# Reading a minibinder interface on a DUF523 protein

The target is a DUF523-containing protein from Desulfobacterales, possibly just one domain of it: MFQSILISACLLGIKSSYNGLLSKQLLDHQWLTNKSVCFIPFCPEQLTGFSTPRPPVEIIGGDGADVLADRAKVITEKGTEVTDQFLAGLDDIKKIAEWTRPNLVVTQSRSPSCSCVGIYDGTFSHQLISGFGVYAAFLKQEGYQLIDISHFNKKGHTLLK

The starting binder has 63 residues: NEKLKLLKMFIRSLEDILRRAYKAYKEGKLTDEEMRKLARRIENMIRYYKKEFKKAEEEEAKQ

Backbone model:
Amino acid sequence: MFQSILISACLLGIKSSYNGLLSKQLLDHQWLTNKSVCFIPFCPEQLTGFSTPRPPVEIIGGDGADVLADRAKVITEKGTEVTDQFLAGLDDIKKIAEWTRPNLVVTQSRSPSCSCVGIYDGTFSHQLISGFGVYAAFLKQEGYQLIDISHFNKKGHTLLK
Amino acid sequence: NEKLKLLKMFIRSLEDILRRAYKAYKEGKLTDEEMRKLARRIENMIRYYKKEFKKAEEEEAKQ
């Protein structure tokens, strides 16, 4: 049976969203050789039109669900609010998810766009809180199952079928 | 090489998304503007990953 997995592009050792440098490949070899799985990359900054590299951003006032509810903001390290630009890709990710019907969404921690375990707290001081990135929260609200890359590498087989 | 396999998989997945977008457009489910914007963003991603594929291919050839 063919399984579609929406995956954060940074998990594949391909350009980091912050500085344009290649990130380490975090996806386990067992998944790279699995012929029953198709990984579909998503990269919110490419969907939003941010240049690469883009400035670092954090969520202030909560997590991604709070941003979607207009209770929190996405800010740059210099204090510039970029919430609307950060949200500009939501309609596109919604269409992509509807067309591909992914069985899982695999994310990396700490990302203000895609984390499903923890995000930075908006102080740019490397302090984490529990919570979802904006796109992760959106996909959860749309009914998709999310899993962090470390759990996917270990337990992804139990979630696919 | 695992990186090359991943990049190829990414490119193929994005090309499939682009085909699905075009189908939806022909069926009247996307406006001209929606199709143009989405296609541009997907095509930019494809170009980026093709460039990364070429770079990784050249790096492997040096070994």

The binder lays two helices across a largely hydrophobic site. Its first helix runs from the target's His29 and Leu32, over the strand carrying Phe39, Ile40 and Pro41, to Ile96, Trp99 and Thr100. Its second helix meets the target's Asp92, Leu47, Gln46 and Ile14.

All structures and effects on binding here are a model's predictions, not measurements. Each variant is compared with the parent, the best design up to that point.

## 1. R41F

What happens when the binder's Arg41, on the second helix, becomes phenylalanine? The substitution is expected to hurt badly. Arginine forms a salt bridge with the target's Asp92, rests against Leu47 and hydrogen-bonds to that residue's backbone. With phenylalanine, the binder has no reliable placement. A bulky ring with neither charge nor hydrogen-bond donor probably suits this polar spot poorly.

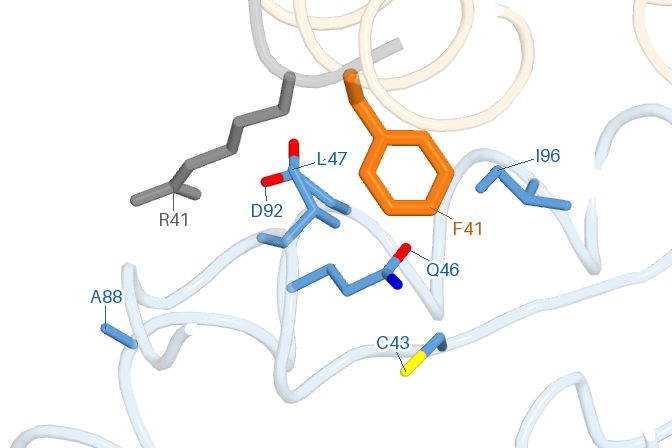
R41F near the target's Gln46, Leu47 and Asp92, with the old side chain gray, the new one orange and target residues blue. In every panel, a dashed line is a polar contact in that particular model; the text follows the consensus of the predictions, so the two can differ.

## 2. D16N

Does removing the charge from the binder's Asp16 matter? No real change is expected. Neither aspartate nor asparagine keeps steady contact with the target from this first-helix position. The binder's Tyr48 loses touch with the target's Ile14, at no apparent cost, and the parent stays.

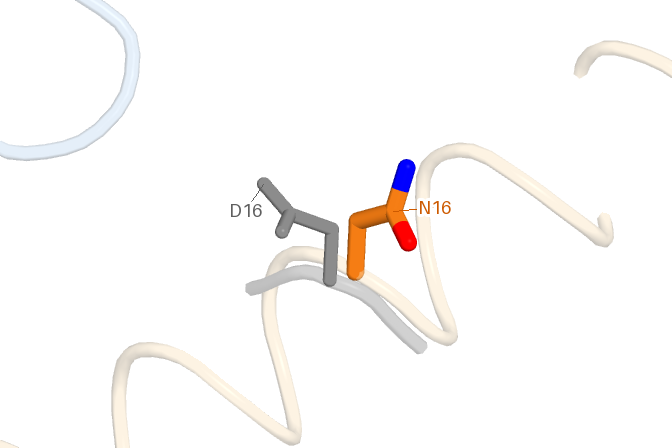
D16N, with no target residue close enough to be drawn.

## 3. R41K

How does lysine fare in place of the binder's Arg41? It is expected to help, and this variant becomes the parent. Lysine keeps the salt bridge to the target's Asp92, the contact with Leu47 and the backbone hydrogen bond. Its slimmer positive tip may fit more easily, but the unchanged contacts do not explain the gain.

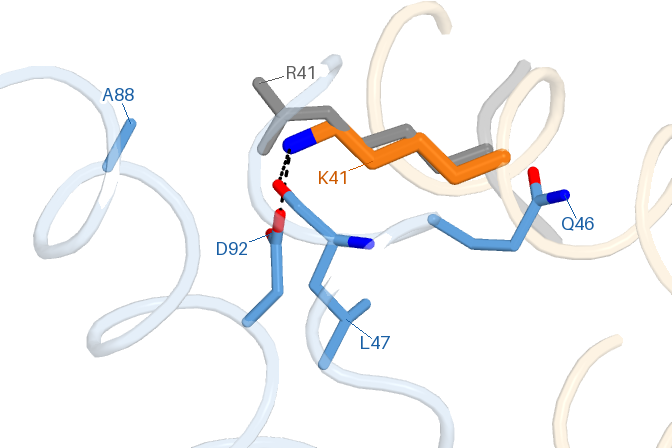
R41K beside the target's Gln46, Leu47, Ala88 and Asp92.

## 4. M9W/K41N

What about tryptophan at binder position 9, on the first helix, together with asparagine at 41? The pair is expected to hurt, so neither is kept. Trp9 touches the target's Phe39, as methionine does. Asn41 still meets Leu47 but loses the backbone hydrogen bond, and holds Asp92 by a hydrogen bond instead of a salt bridge.

The binder's Lys37 takes over that bridge and bonds to the backbone of the target's Ala88, while the binder's Leu6 and Ser13 lose the target's Leu27 and Ile40, respectively. Either substitution could be responsible.

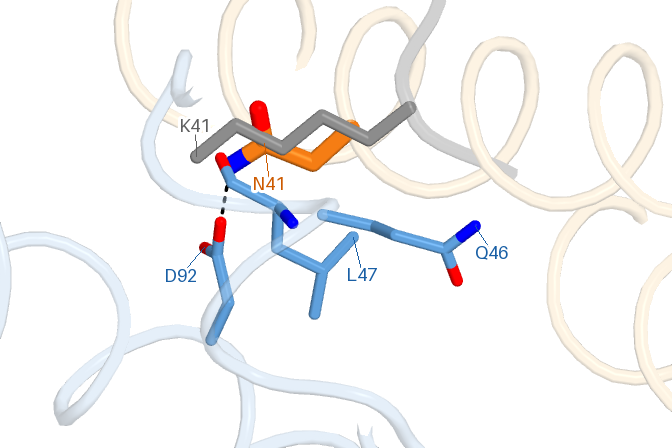
The K41N substitution with the target's Gln46, Leu47 and Asp92.

## 5. M9S

Suppose the binder's Met9 shrinks to serine: what follows? Predicted binding holds about level, and the parent stays. Methionine leans on the target's Phe39, whereas serine only grazes Cys38 and Phe39. The binder's Leu6 also leaves the target's Leu27. These hydrophobic contacts seem to contribute little.

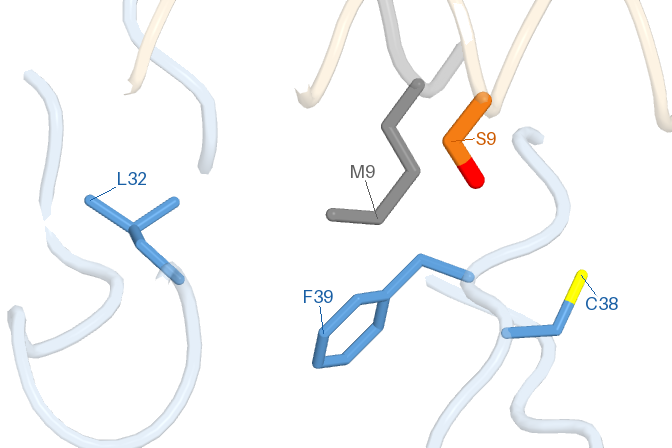
M9S next to the target's Leu32, Cys38 and Phe39.

## 6. L30H

How does histidine do in place of Leu30, in the loop between the binder's helices? It is expected to hurt. Both side chains lie against the target's Lys95 and Trp99, but a polar ring may cover their nonpolar surfaces less well. Elsewhere, the binder's Leu38 gains contact with Lys95, while its Glu2 and Leu6 ease away from the target's His29 and Leu27.

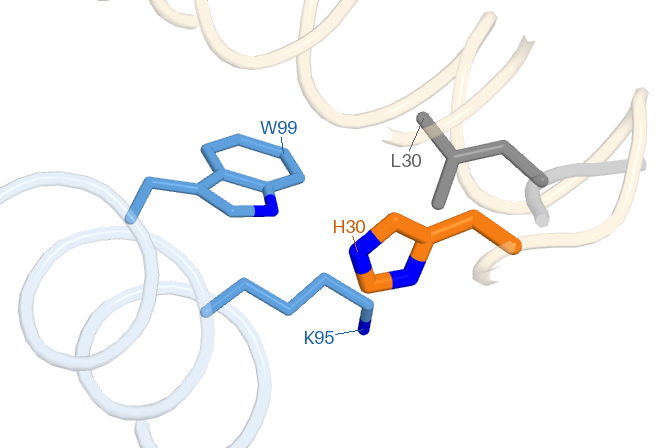
L30H alongside the target's Lys95 and Trp99.

## 7. F10Y

What does adding a hydroxyl to the binder's Phe10 do? A large loss of binding is expected. From the first helix, phenylalanine nestles among the target's Ile7, Ala9, Leu12 and Pro41. Tyrosine keeps Ala9 and Pro41, trades Ile7 and Leu12 for Ile14, and hydrogen-bonds to Gln46 and the Cys43 backbone.

The binder's Tyr49 also bonds to Gln46, but its Ser13 and Ile17 lose the target's Ile40 and Thr100. The new polar bonds apparently cannot repay a disturbed hydrophobic fit.

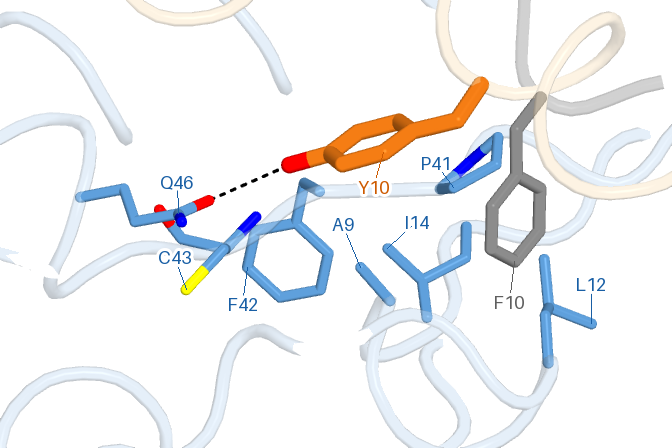
F10Y among the target's Ala9, Leu12, Ile14, Pro41, Cys43 and Gln46.

## 8. E2A/F10M

And if the binder takes alanine at position 2, near its N-terminus, and methionine at 10? This variant is expected to hurt. Ala2 keeps the target's Leu32 but gives up glutamate's contact and hydrogen bond with His29. Met10 retains only Pro41 from the phenylalanine's pocket. A flexible chain may fill that space less well than a ring, though this pair alone cannot separate the two effects.

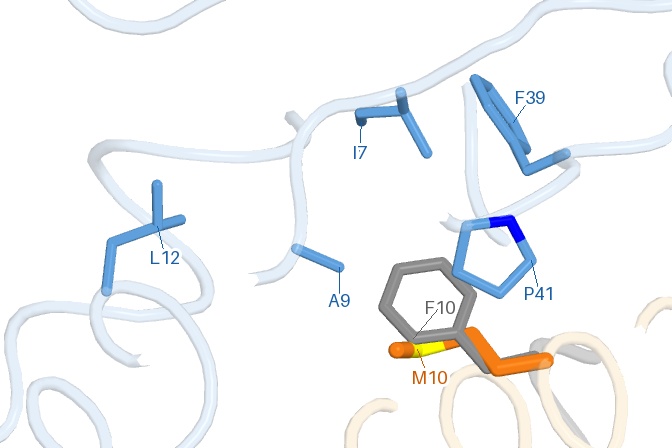
The F10M substitution with the target's Ile7, Ala9, Leu12, Phe39 and Pro41.

## 9. E2A/M9S

What comes of pairing Ala2 with Ser9 in the binder? Little difference is expected, and the parent stays. The hydrogen bond to the target's His29 disappears again, and serine merely brushes Phe39. Since M9S alone is also neutral, Glu2 looks dispensable here, which points to F10M as the likelier problem in variant 8.

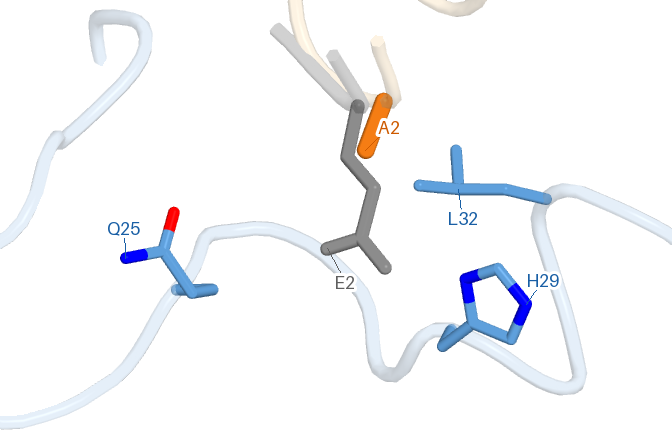
The E2A substitution near the target's Gln25, His29 and Leu32.

## 10. I17M

How does methionine serve in place of the binder's Ile17, midway along the first helix? It is expected to hurt severely. Isoleucine sits among the target's Ile40, Ile96, Trp99 and Thr100, whereas the variant finds no dependable binding position. Both residues are hydrophobic, so shape is the likely issue: this space may want a compact, branched side chain.

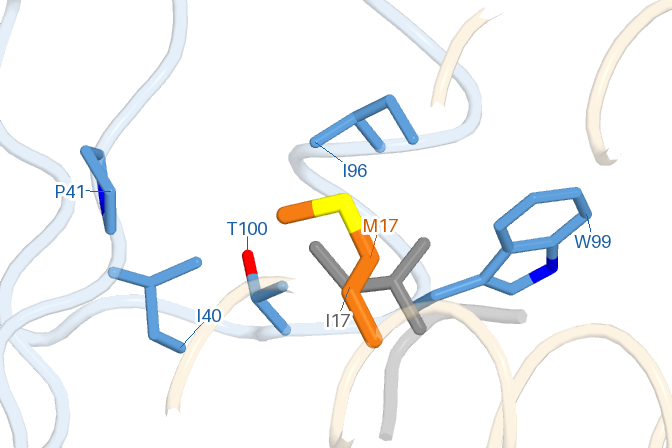
I17M with the target's Ile40, Pro41, Ile96, Trp99 and Thr100.

## 11. F10Q

What if glutamine replaces the binder's Phe10? Binding is expected to suffer greatly. Glutamine touches the target's Leu12 and Pro41 but not Ile7 or Ala9. The binder's Glu2, Leu6 and Ser13 also lose the target's Leu32, Leu27 and Ile40, respectively. An amide is probably a poor filler for this oily pocket.

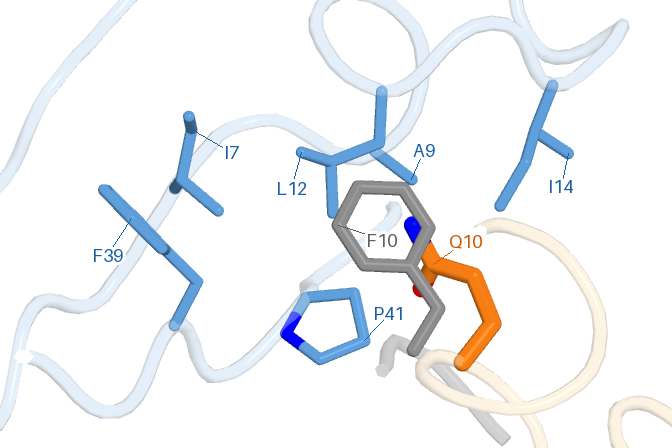
F10Q amid the target's Ile7, Ala9, Leu12, Ile14, Phe39 and Pro41.

## 12. I17V/Y48W

What results from valine at binder position 17 and tryptophan at 48, on the second helix? Together they are expected to help, and both join Lys41 in the new parent. Tyr48 only skims the target's Ile14, while the broader tryptophan lies against Ile14, Gln46 and Thr52. Val17 keeps just Ile96 of isoleucine's partners, and the binder's Leu6 loses the target's Leu27.

The wider aromatic contact is a plausible source of the gain, but neither substitution is tested alone.

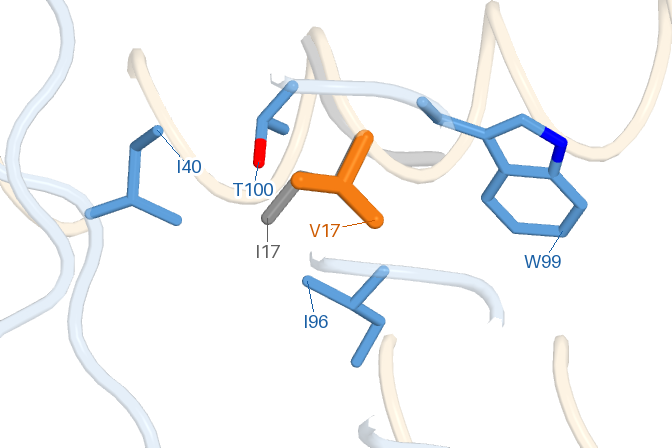
The I17V substitution with the target's Ile40, Ile96, Trp99 and Thr100.

## 13. R20F

How does the design respond when the binder's Arg20, on the first helix, becomes phenylalanine? This is expected to hurt a great deal. Arginine lies along the target's Trp99 and hydrogen-bonds to its backbone, while phenylalanine keeps only the nonpolar contact. The lost bond is the visible difference, though it may not account for so large a drop.

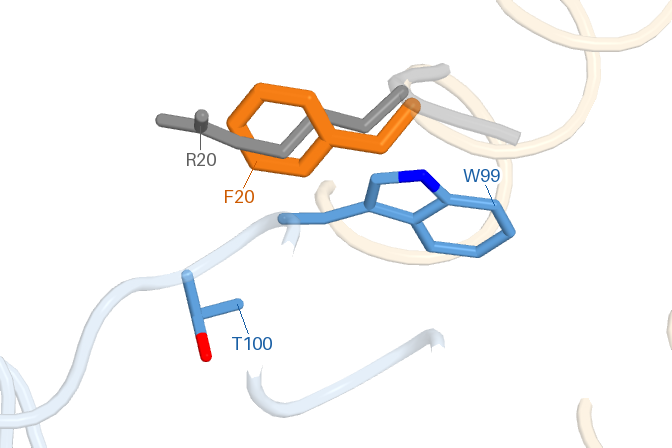
R20F beside the target's Trp99 and Thr100.

## 14. M9F

What does phenylalanine do in place of the binder's Met9? A steep decline in binding is expected. The ring keeps the target's Phe39 and adds Leu32, but the whole binder shifts. Its Val17 exchanges the target's Ile96 for Ile40, its Glu2 and Ser13 lose Leu32 and Ile40, and its Leu6 and Trp48 pick up Leu12 and Cys43.

With serine tolerated and tryptophan part of an unfavorable pair, the inference is that bulky rings here disturb the helix's seating.

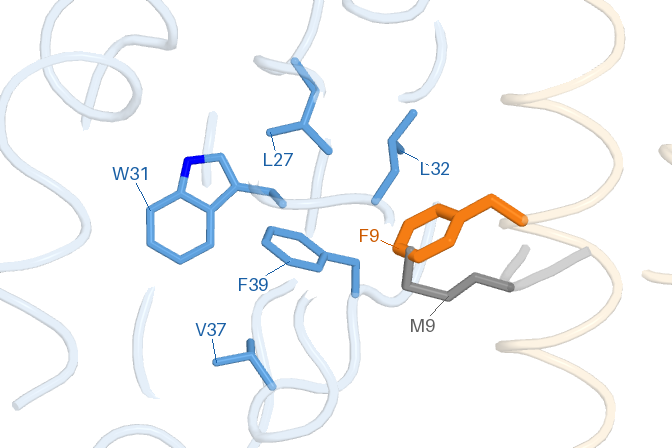
M9F near the target's Leu27, Trp31, Leu32, Val37 and Phe39.

## 15. A24L

What happens if the binder's Ala24, late in the first helix, grows to leucine? It is expected to hurt heavily. Alanine's methyl group sits directly against the target's Trp99, and with leucine no trustworthy arrangement of the complex emerges. There is probably no room for the extra carbons.

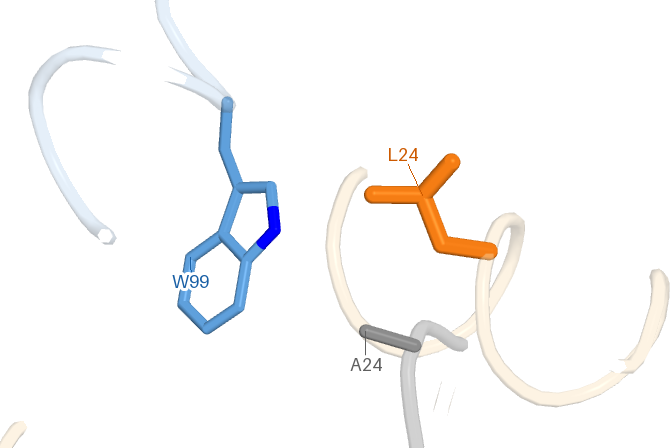
A24L next to the target's Trp99.

## 16. E2A/R20F

How do Ala2 and Phe20 behave together in the binder? Binding is expected to stay about the same, so the parent is retained. Ala2 makes only glancing contact with the target's His29 and Leu32. Phe20 again touches Trp99 without the backbone hydrogen bond, and the binder's Val17 now reaches Trp99 too.

The contacts do not clearly explain why R20F costs so much alone and so little here, so the importance of Arg20's hydrogen bond is uncertain.

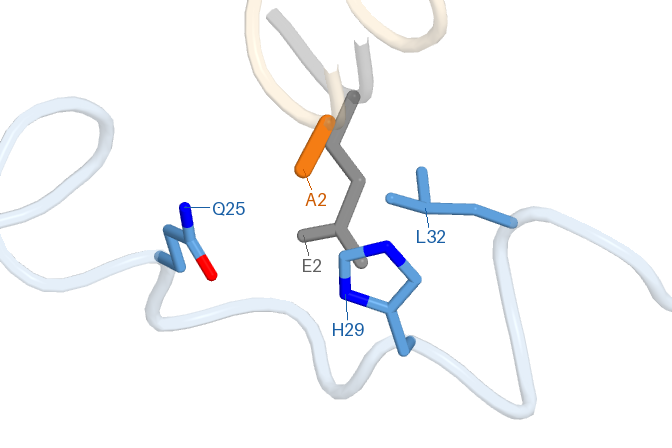
The E2A substitution with the target's Gln25, His29 and Leu32.

## 17. K55R

Does exchanging the binder's Lys55 for arginine, late in the second helix, make a difference? The expected effect is negligible, and the parent stays. Neither residue has a lasting contact with the target. Farther away, the binder's Leu6 and Met9 gain the target's Leu27 and Cys38, and its Phe10 trades Ala9 for Phe39, without evident benefit.

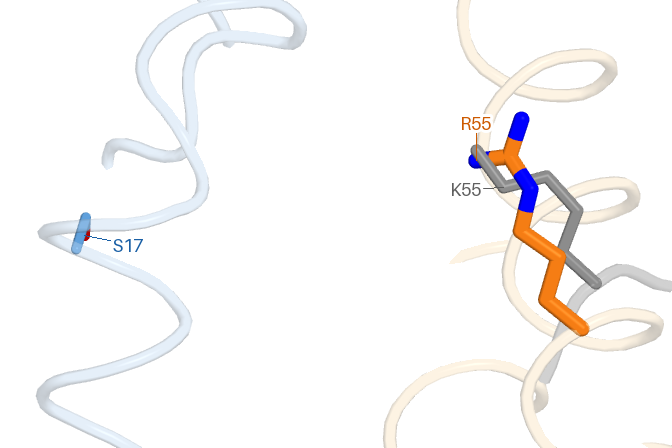
K55R near the target's Ser17.

## 18. K3E

What does reversing the charge of the binder's Lys3 do? Predicted binding is essentially unchanged, and the substitution is not kept. Lysine hydrogen-bonds to the backbone of the target's Ser16, whereas glutamate rests against Leu21 and Ser23. The binder's Leu6 and Met9 gain the target's Ser23 and Cys38, and its Glu34 comes close to the target's similarly charged Asp91. This end of the helix appears to accept either charge.

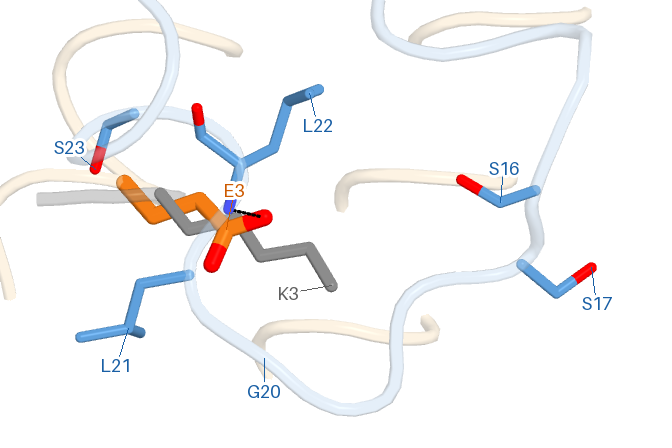
K3E with the target's Ser16, Ser17, Gly20, Leu21, Leu22 and Ser23.

## The resulting design

The best design carries I17V/R41K/Y48W. Its interface is confidently modelled, and it is expected to bind better than the start: NEKLKLLKMFIRSLEDVLRRAYKAYKEGKLTDEEMRKLARKIENMIRWYKKEFKKAEEEEAKQ

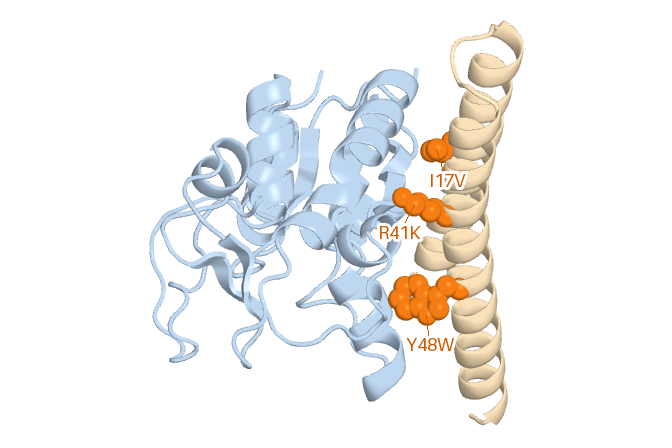
The whole final complex, with the target pale blue, the binder pale orange and the side chains that differ from the start as orange spheres.

## What this target wants

The predictions favor a closely fitted hydrophobic center. Binder position 10 does best with phenylalanine against the target's Ile7, Ala9 and Pro41, and position 17 with a compact, branched residue by Ile96. Around the target's Trp99, they favor alanine at binder position 24 and leucine at 30, with arginine the safer choice at 20 despite mixed evidence.

On the second helix, they favor a positive side chain at 41, preferably lysine, to reach the target's Asp92 and the Leu47 backbone. Tryptophan at 48, covering the target's Ile14, Gln46 and Thr52, is favored in combination with Val17.

Binder positions 2, 3, 16 and 55 generally tolerate the changes tried, and position 9 accepts serine. The predictions argue against polar side chains at 10, histidine at 30, methionine at 17, extra bulk at 24, and aromatic rings at 9 or 41.